Researcher: The target is a bacterial carboxymuconolactone decarboxylase family protein.

Target sequence: MKLPDTYRGVNARYPEVARAFQALGDAIHSAGPLTERERRLVKLAIAVGARLEGGVHSNARKCLYSGMQPDEVRQVALLALTTIGFPSMAAALTWIEDVIGSAKAGSHDAAAEPEEP

Starting minibinder: GVAELAAMTDGEFEKAHDFYVRLARDVINAAGEDDKAALREIRDWLKWAYNNKNLELFAQVSDAIDKLVDFYDGR

All structures and effects on binding here are a model's predictions, presumably reasonable but not measured.

The first trial changes the binder's second helix. How does H17I+R22W fare?

Modeller: It ranks far worse than the starting design, which remains the template, the best design so far. Binder R22 lies against target Y65, while H17 has no regular partner. The variant cannot be placed reliably on the target, so its contacts cannot tell us which change is responsible.

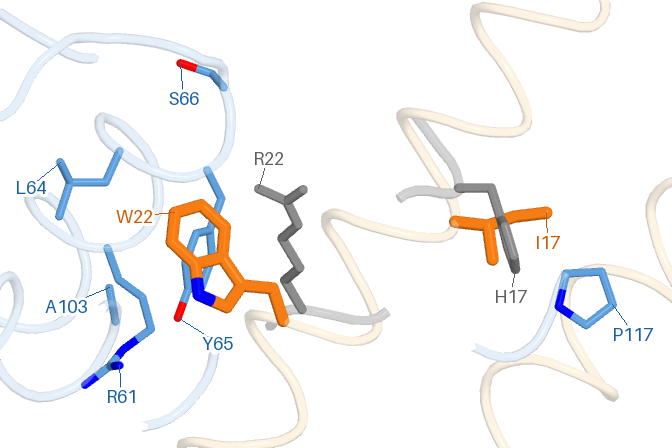
R22W+H17I laid onto the template's pose near target R61, L64 and Y65, with old side chains gray, new ones orange and target residues blue. Throughout, dashed lines are the polar contacts of just the one model drawn; a bond that most other predictions lack is treated as absent in the text.

Researcher: What about L23Y+D70Q, in helices 2 and 4?

Modeller: That is a much poorer predicted binder. Binder L23 sits against target R61, K62 and Y65, while D70 forms a hydrogen bond with target S58 and a salt bridge with K62. No dependable arrangement emerges afterward. Tyrosine may crowd the site, and neutral glutamine cannot preserve the charge pairing.

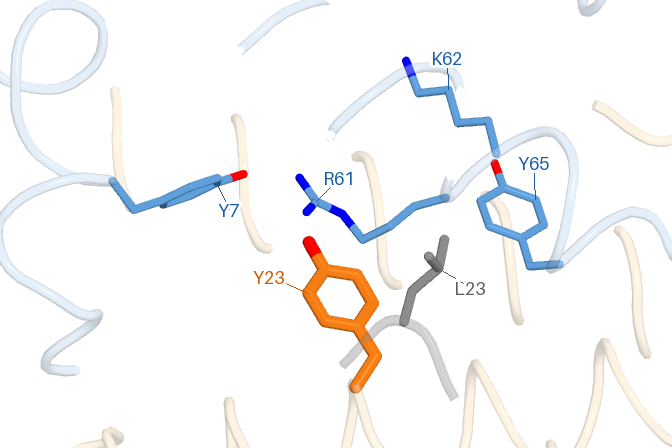
L23Y with target Y7, R61, K62 and Y65.

Researcher: And R22E+L68Q, in the same two helices?

Modeller: The calculation strongly disfavors it and leaves its placement uncertain. One change reverses the charge beside target Y65. The other puts a polar amide where binder L68 meets target P4 and Y7, plausibly spoiling a hydrophobic contact. Either could account for the decline.

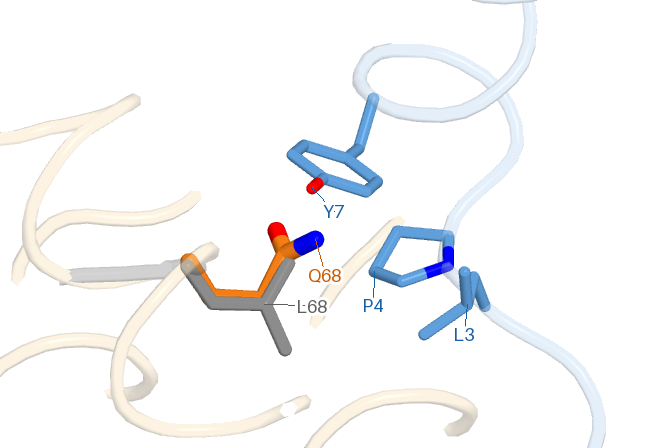
L68Q overlaid on the template's pose, with target L3, P4 and Y7.

Researcher: How does F19D+R25N do, both in helix 2?

Modeller: It ranks far worse, with no clear binding mode. In the template, binder F19 rests against target R40, K62, Y65 and S66, and binder R25 hydrogen-bonds to Y65 and touches G106. Aspartate might seem suited to those basic neighbors, but it probably cannot replace a ring's broad nonpolar surface. Losing R25 may also contribute.

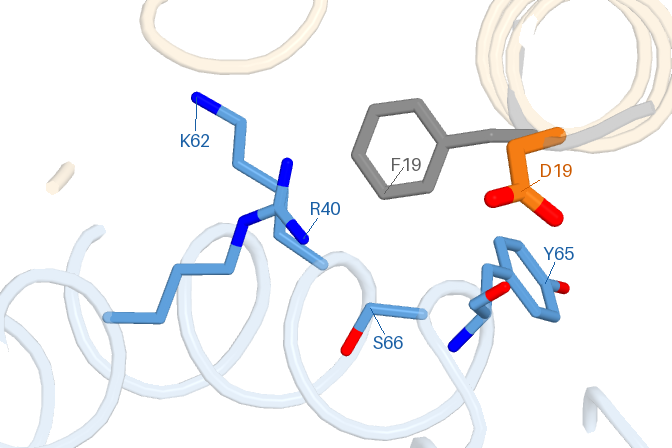
F19D overlaid on the template's pose, with target R40, K62, Y65 and S66.

Researcher: What happens with the smaller polar residues of H17S+R25T?

Modeller: The ranking is about the same, so the template stays. Binder position 17 has no lasting contact either way. T25 gives up arginine's contacts with target Y65 and G106 and only grazes P114 and E116, while binder V69 gains contact with target S58 and K62. The hydrogen bond from R25 therefore looks dispensable.

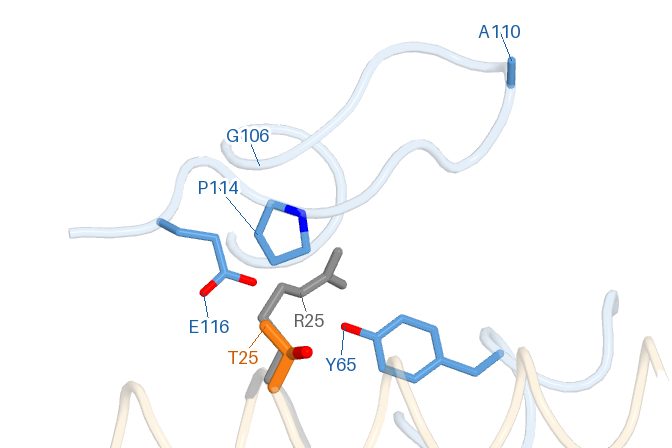
R25T with target Y65, G106, P114 and E116.

Researcher: And L23S+D35L, in helices 2 and 3?

Modeller: This pair is a far poorer predicted binder, and its position on the target is unresolved. Serine offers little of the surface that binder L23 presents to target R61, K62 and Y65. Binder D35 touches target P4 and hydrogen-bonds to T6, a bond that leucine's side chain cannot make. Both losses could matter.

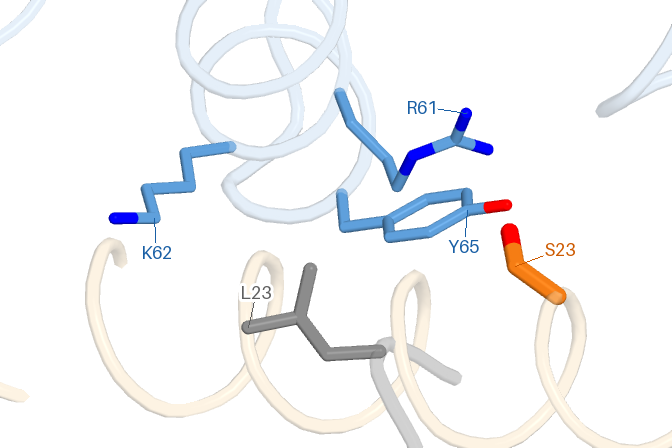
L23S overlaid on the template's pose, with target R61, K62 and Y65.

Researcher: What does L39Y+I42K do in helix 3?

Modeller: It ranks worse. Binder L39 covers target P4, and I42 covers target M1 and L3, but neither replacement keeps a steady contact. Binder R25 also loses target G106, A38 loses P4, and D35 loses its hydrogen bond to T6. The target's largely nonpolar N-terminus seems to suit the aliphatic pair better.

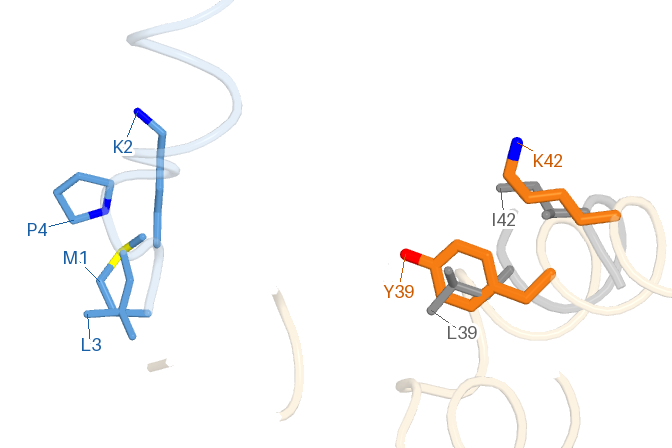
I42K+L39Y with target M1, K2, L3 and P4.

Researcher: How about A38Y+K67W, adding aromatic rings to helices 3 and 4?

Modeller: The calculation disfavors it. Where binder A38 touches only target P4, Y38 lies along K2, L3 and P4 and hydrogen-bonds to the backbone of K2 and L3. Binder position 67 trades target Q22 for Y7, and V69 gains target S58. However, binder D35 and L39 lose P4, and I42 loses L3. The added bulk may make its contacts at the neighbors' expense.

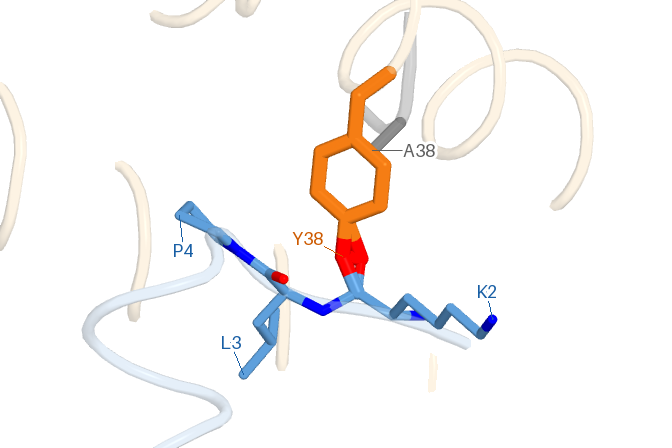
A38Y with target K2, L3 and P4.

Researcher: And D35V+A64Y, also in helices 3 and 4?

Modeller: It ranks far below the template, without a trustworthy docked structure. Valine cannot reproduce the side-chain hydrogen bond from binder D35 to target T6. Binder A64 sits against target M1, where tyrosine may not fit. The trial does not separate these explanations.

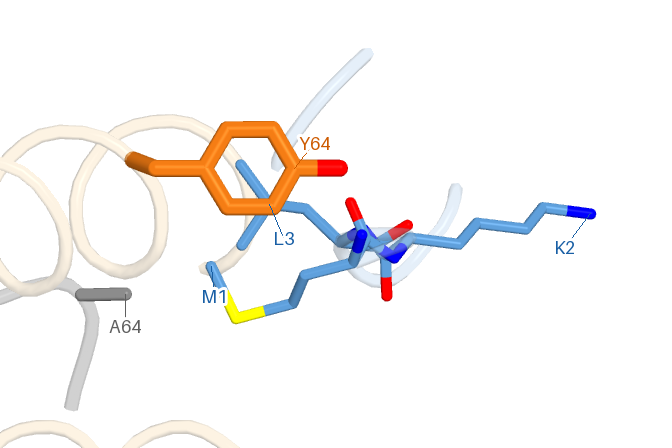
A64Y overlaid on the template's pose, with target M1, K2 and L3.

Researcher: What comes of F19Q+A38F?

Modeller: A much poorer predicted binder, whose placement is again uncertain. Glutamine removes the binder's ring from beside target K62 and Y65, and phenylalanine adds bulk where alanine meets target P4. Lost packing and crowding are both plausible causes.

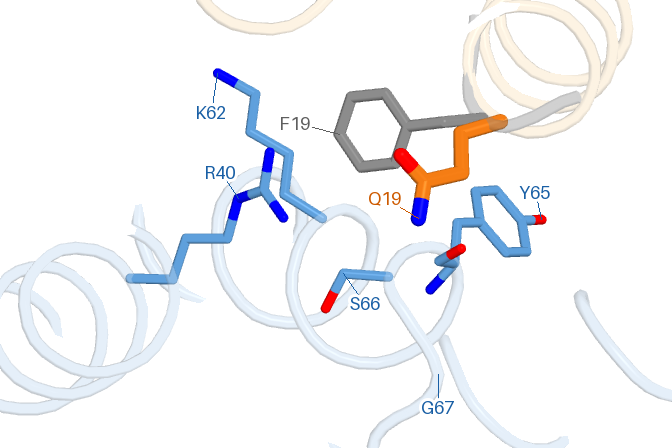
F19Q overlaid on the template's pose, with target R40, K62, Y65 and S66.

Researcher: How does R22G+R25T fare in helix 2?

Modeller: It ranks far better and becomes the template. Both binder arginines give up their contacts with target Y65, and the binder shifts. The backbone of G22 hydrogen-bonds to target R61, while T25 has no consistent partner. Binder F19 exchanges target R40 and S66 for R61, L23 exchanges target K62 for S58, and binder D26 gains target H57.

Glycine usually destabilizes a helix, but here it may allow a close approach that arginine, tryptophan or glutamate would obstruct. The neutral result of H17S+R25T points toward G22, though the two changes may act together.

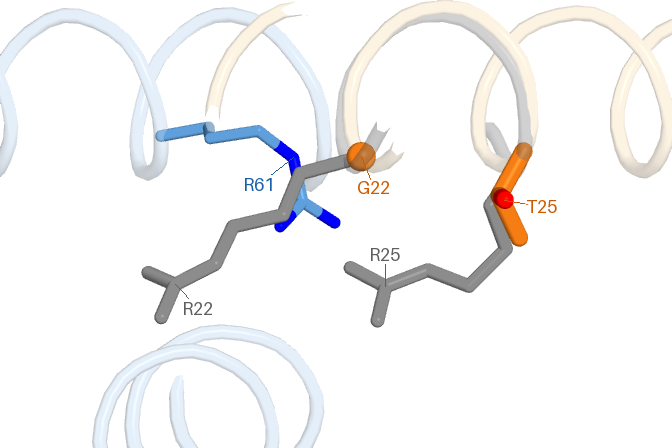
R25T+R22G with target R61, the old binder laid onto the new pose.

Researcher: On that template, what does W45E+D73I do?

Modeller: It is a better predicted binder, and both changes are carried forward. In helix 3, binder W45 has no stable contact, whereas E45 reaches target M1. In helix 4, binder D73 touches target G54 and S58 and hydrogen-bonds to S58; I73 keeps both neighbors without the bond. A nonpolar side chain may be easier to bury against the target's glycine, but neither change can take the credit alone.

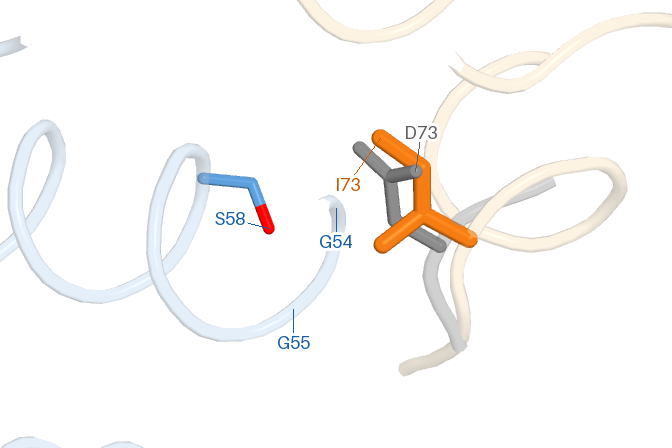
D73I with target G54, G55 and S58.

Researcher: And H17R+R75E, in helix 2 and at the binder's C-terminus?

Modeller: The calculation has no real preference, and the template stays. Binder position 17 still lacks a partner. Binder R75 lies against target F21 and G25, forms a salt bridge with target D26 and hydrogen-bonds through its backbone to target K43. E75 merely brushes target K43 and N59. The contacts do not explain why that loss costs so little.

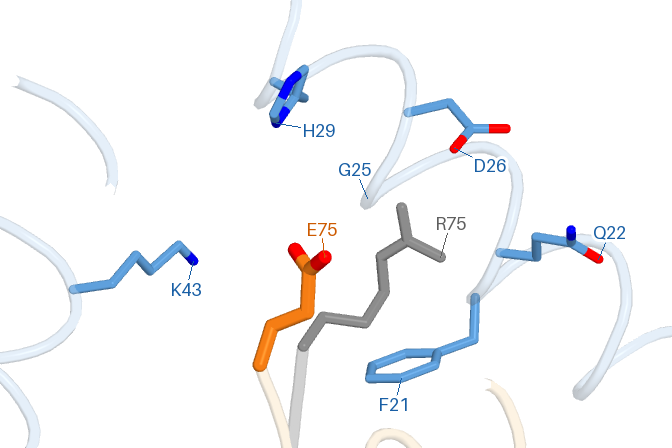
R75E with target F21, G25, D26 and K43.

Researcher: What about F19L+L68I, which keeps both positions hydrophobic?

Modeller: It ranks worse. Binder L19 keeps phenylalanine's partners, target R61, K62 and Y65. Nearby, binder K15 and A16 gain Y65, and L23 moves from R61 to K62. Where binder L68 rests on target P4 and Y7, I68 only skims L3 and P4. Shape seems to matter as well as hydrophobicity, whether through isoleucine's different branching or the missing ring.

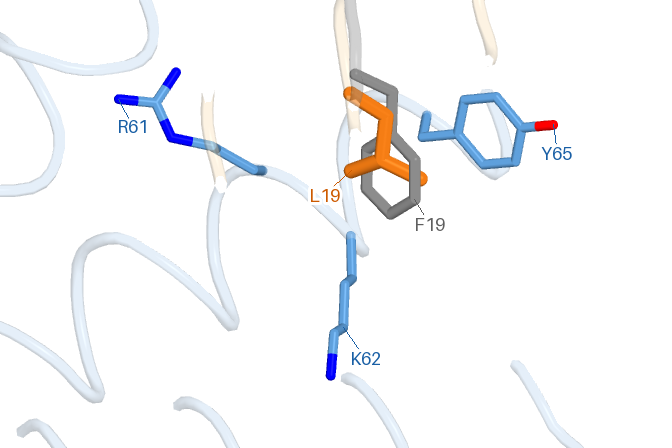
F19L with target R61, K62 and Y65.

Researcher: How does F71T+Y72V do in helix 4?

Modeller: It is strongly disfavored. Binder F71 spans target T6, Y7 and V10, and Y72 covers target P4. T71 scarcely reaches target N11, and V72 has no persistent contact. Binder D35 loses its bond to the T6 backbone, A38 loses P4 and I73 loses target S58, although R75 gains a hydrogen bond to target H29. The short side chains probably leave the target's N-terminal patch poorly covered.

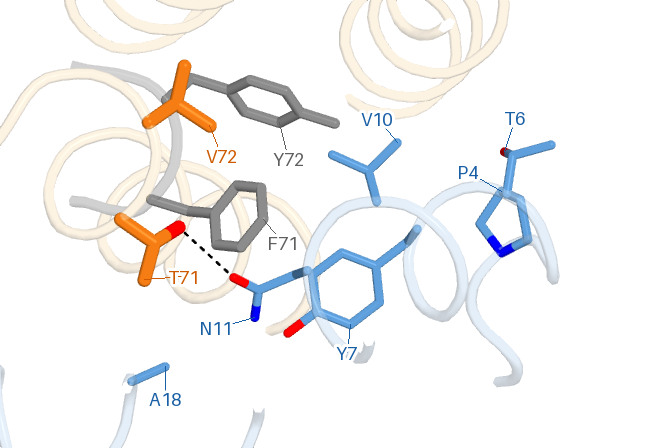
F71T+Y72V with target P4, T6, Y7, V10 and N11.

Researcher: And E14R+A16R, early in helix 2?

Modeller: It ranks about level with the template and is not kept. Binder position 14 makes no steady contact as either residue. R16 turns alanine's glancing contact with target Y65 into a hydrogen bond, perhaps too exposed to water to add much.

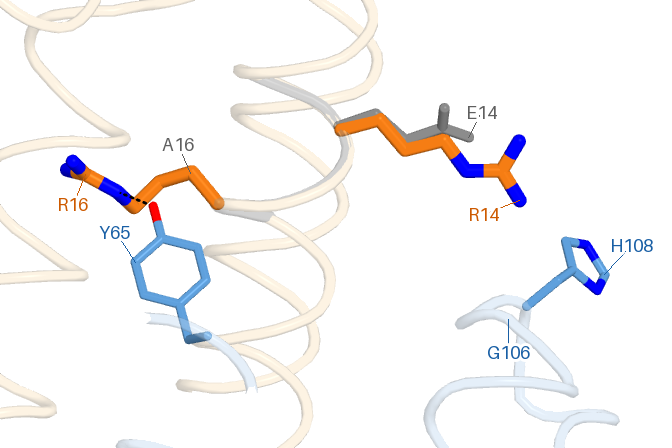
A16R+E14R with target Y65, G106 and H108.

Researcher: Which design ranks best overall?

Modeller: The one carrying R22G+R25T+W45E+D73I. It is a far better predicted binder than the start, and its interface is modelled with confidence.

Its sequence: GVAELAAMTDGEFEKAHDFYVGLATDVINAAGEDDKAALREIRDELKWAYNNKNLELFAQVSDAIDKLVDFYIGR

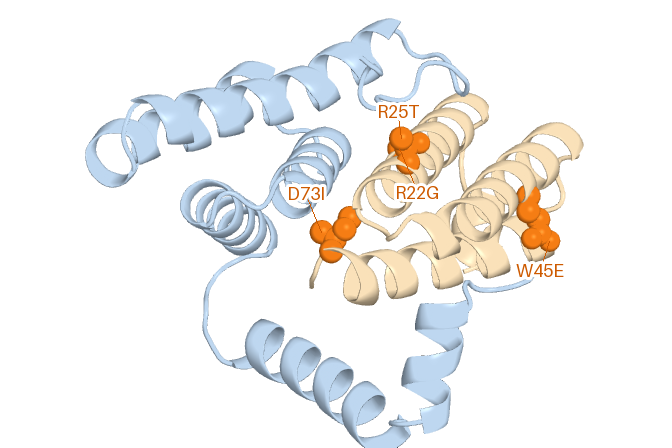
The whole final complex, with the target pale blue, the binder pale orange and side chains that differ from the start as orange spheres.

Researcher: What does this target want from a binder?

Modeller: The predictions favor close coverage of two patches, though paired changes make each position's role an inference.

At the target's N-terminus, from M1 to V10, they favor aliphatic binder residues L39, I42 and L68, aromatic F71 and Y72, small A38 and A64, and D35 as a hydrogen-bond partner for target T6. Binder E45 adds contact with target M1.

Along the target helix from G54 to Y65, they favor a ring at binder position 19, leucine at 23, glycine at 22 together with threonine at 25, and nonpolar I73. Target R61 is central, meeting binder F19, L23, the G22 backbone and the charge of D26.

Binder positions 14, 16 and 75 appear tolerant, as does 17 with serine or arginine. The predictions argue against making the hydrophobic contacts polar, shrinking those aromatic rings, or adding bulk at binder positions 22, 23, 38 and 64.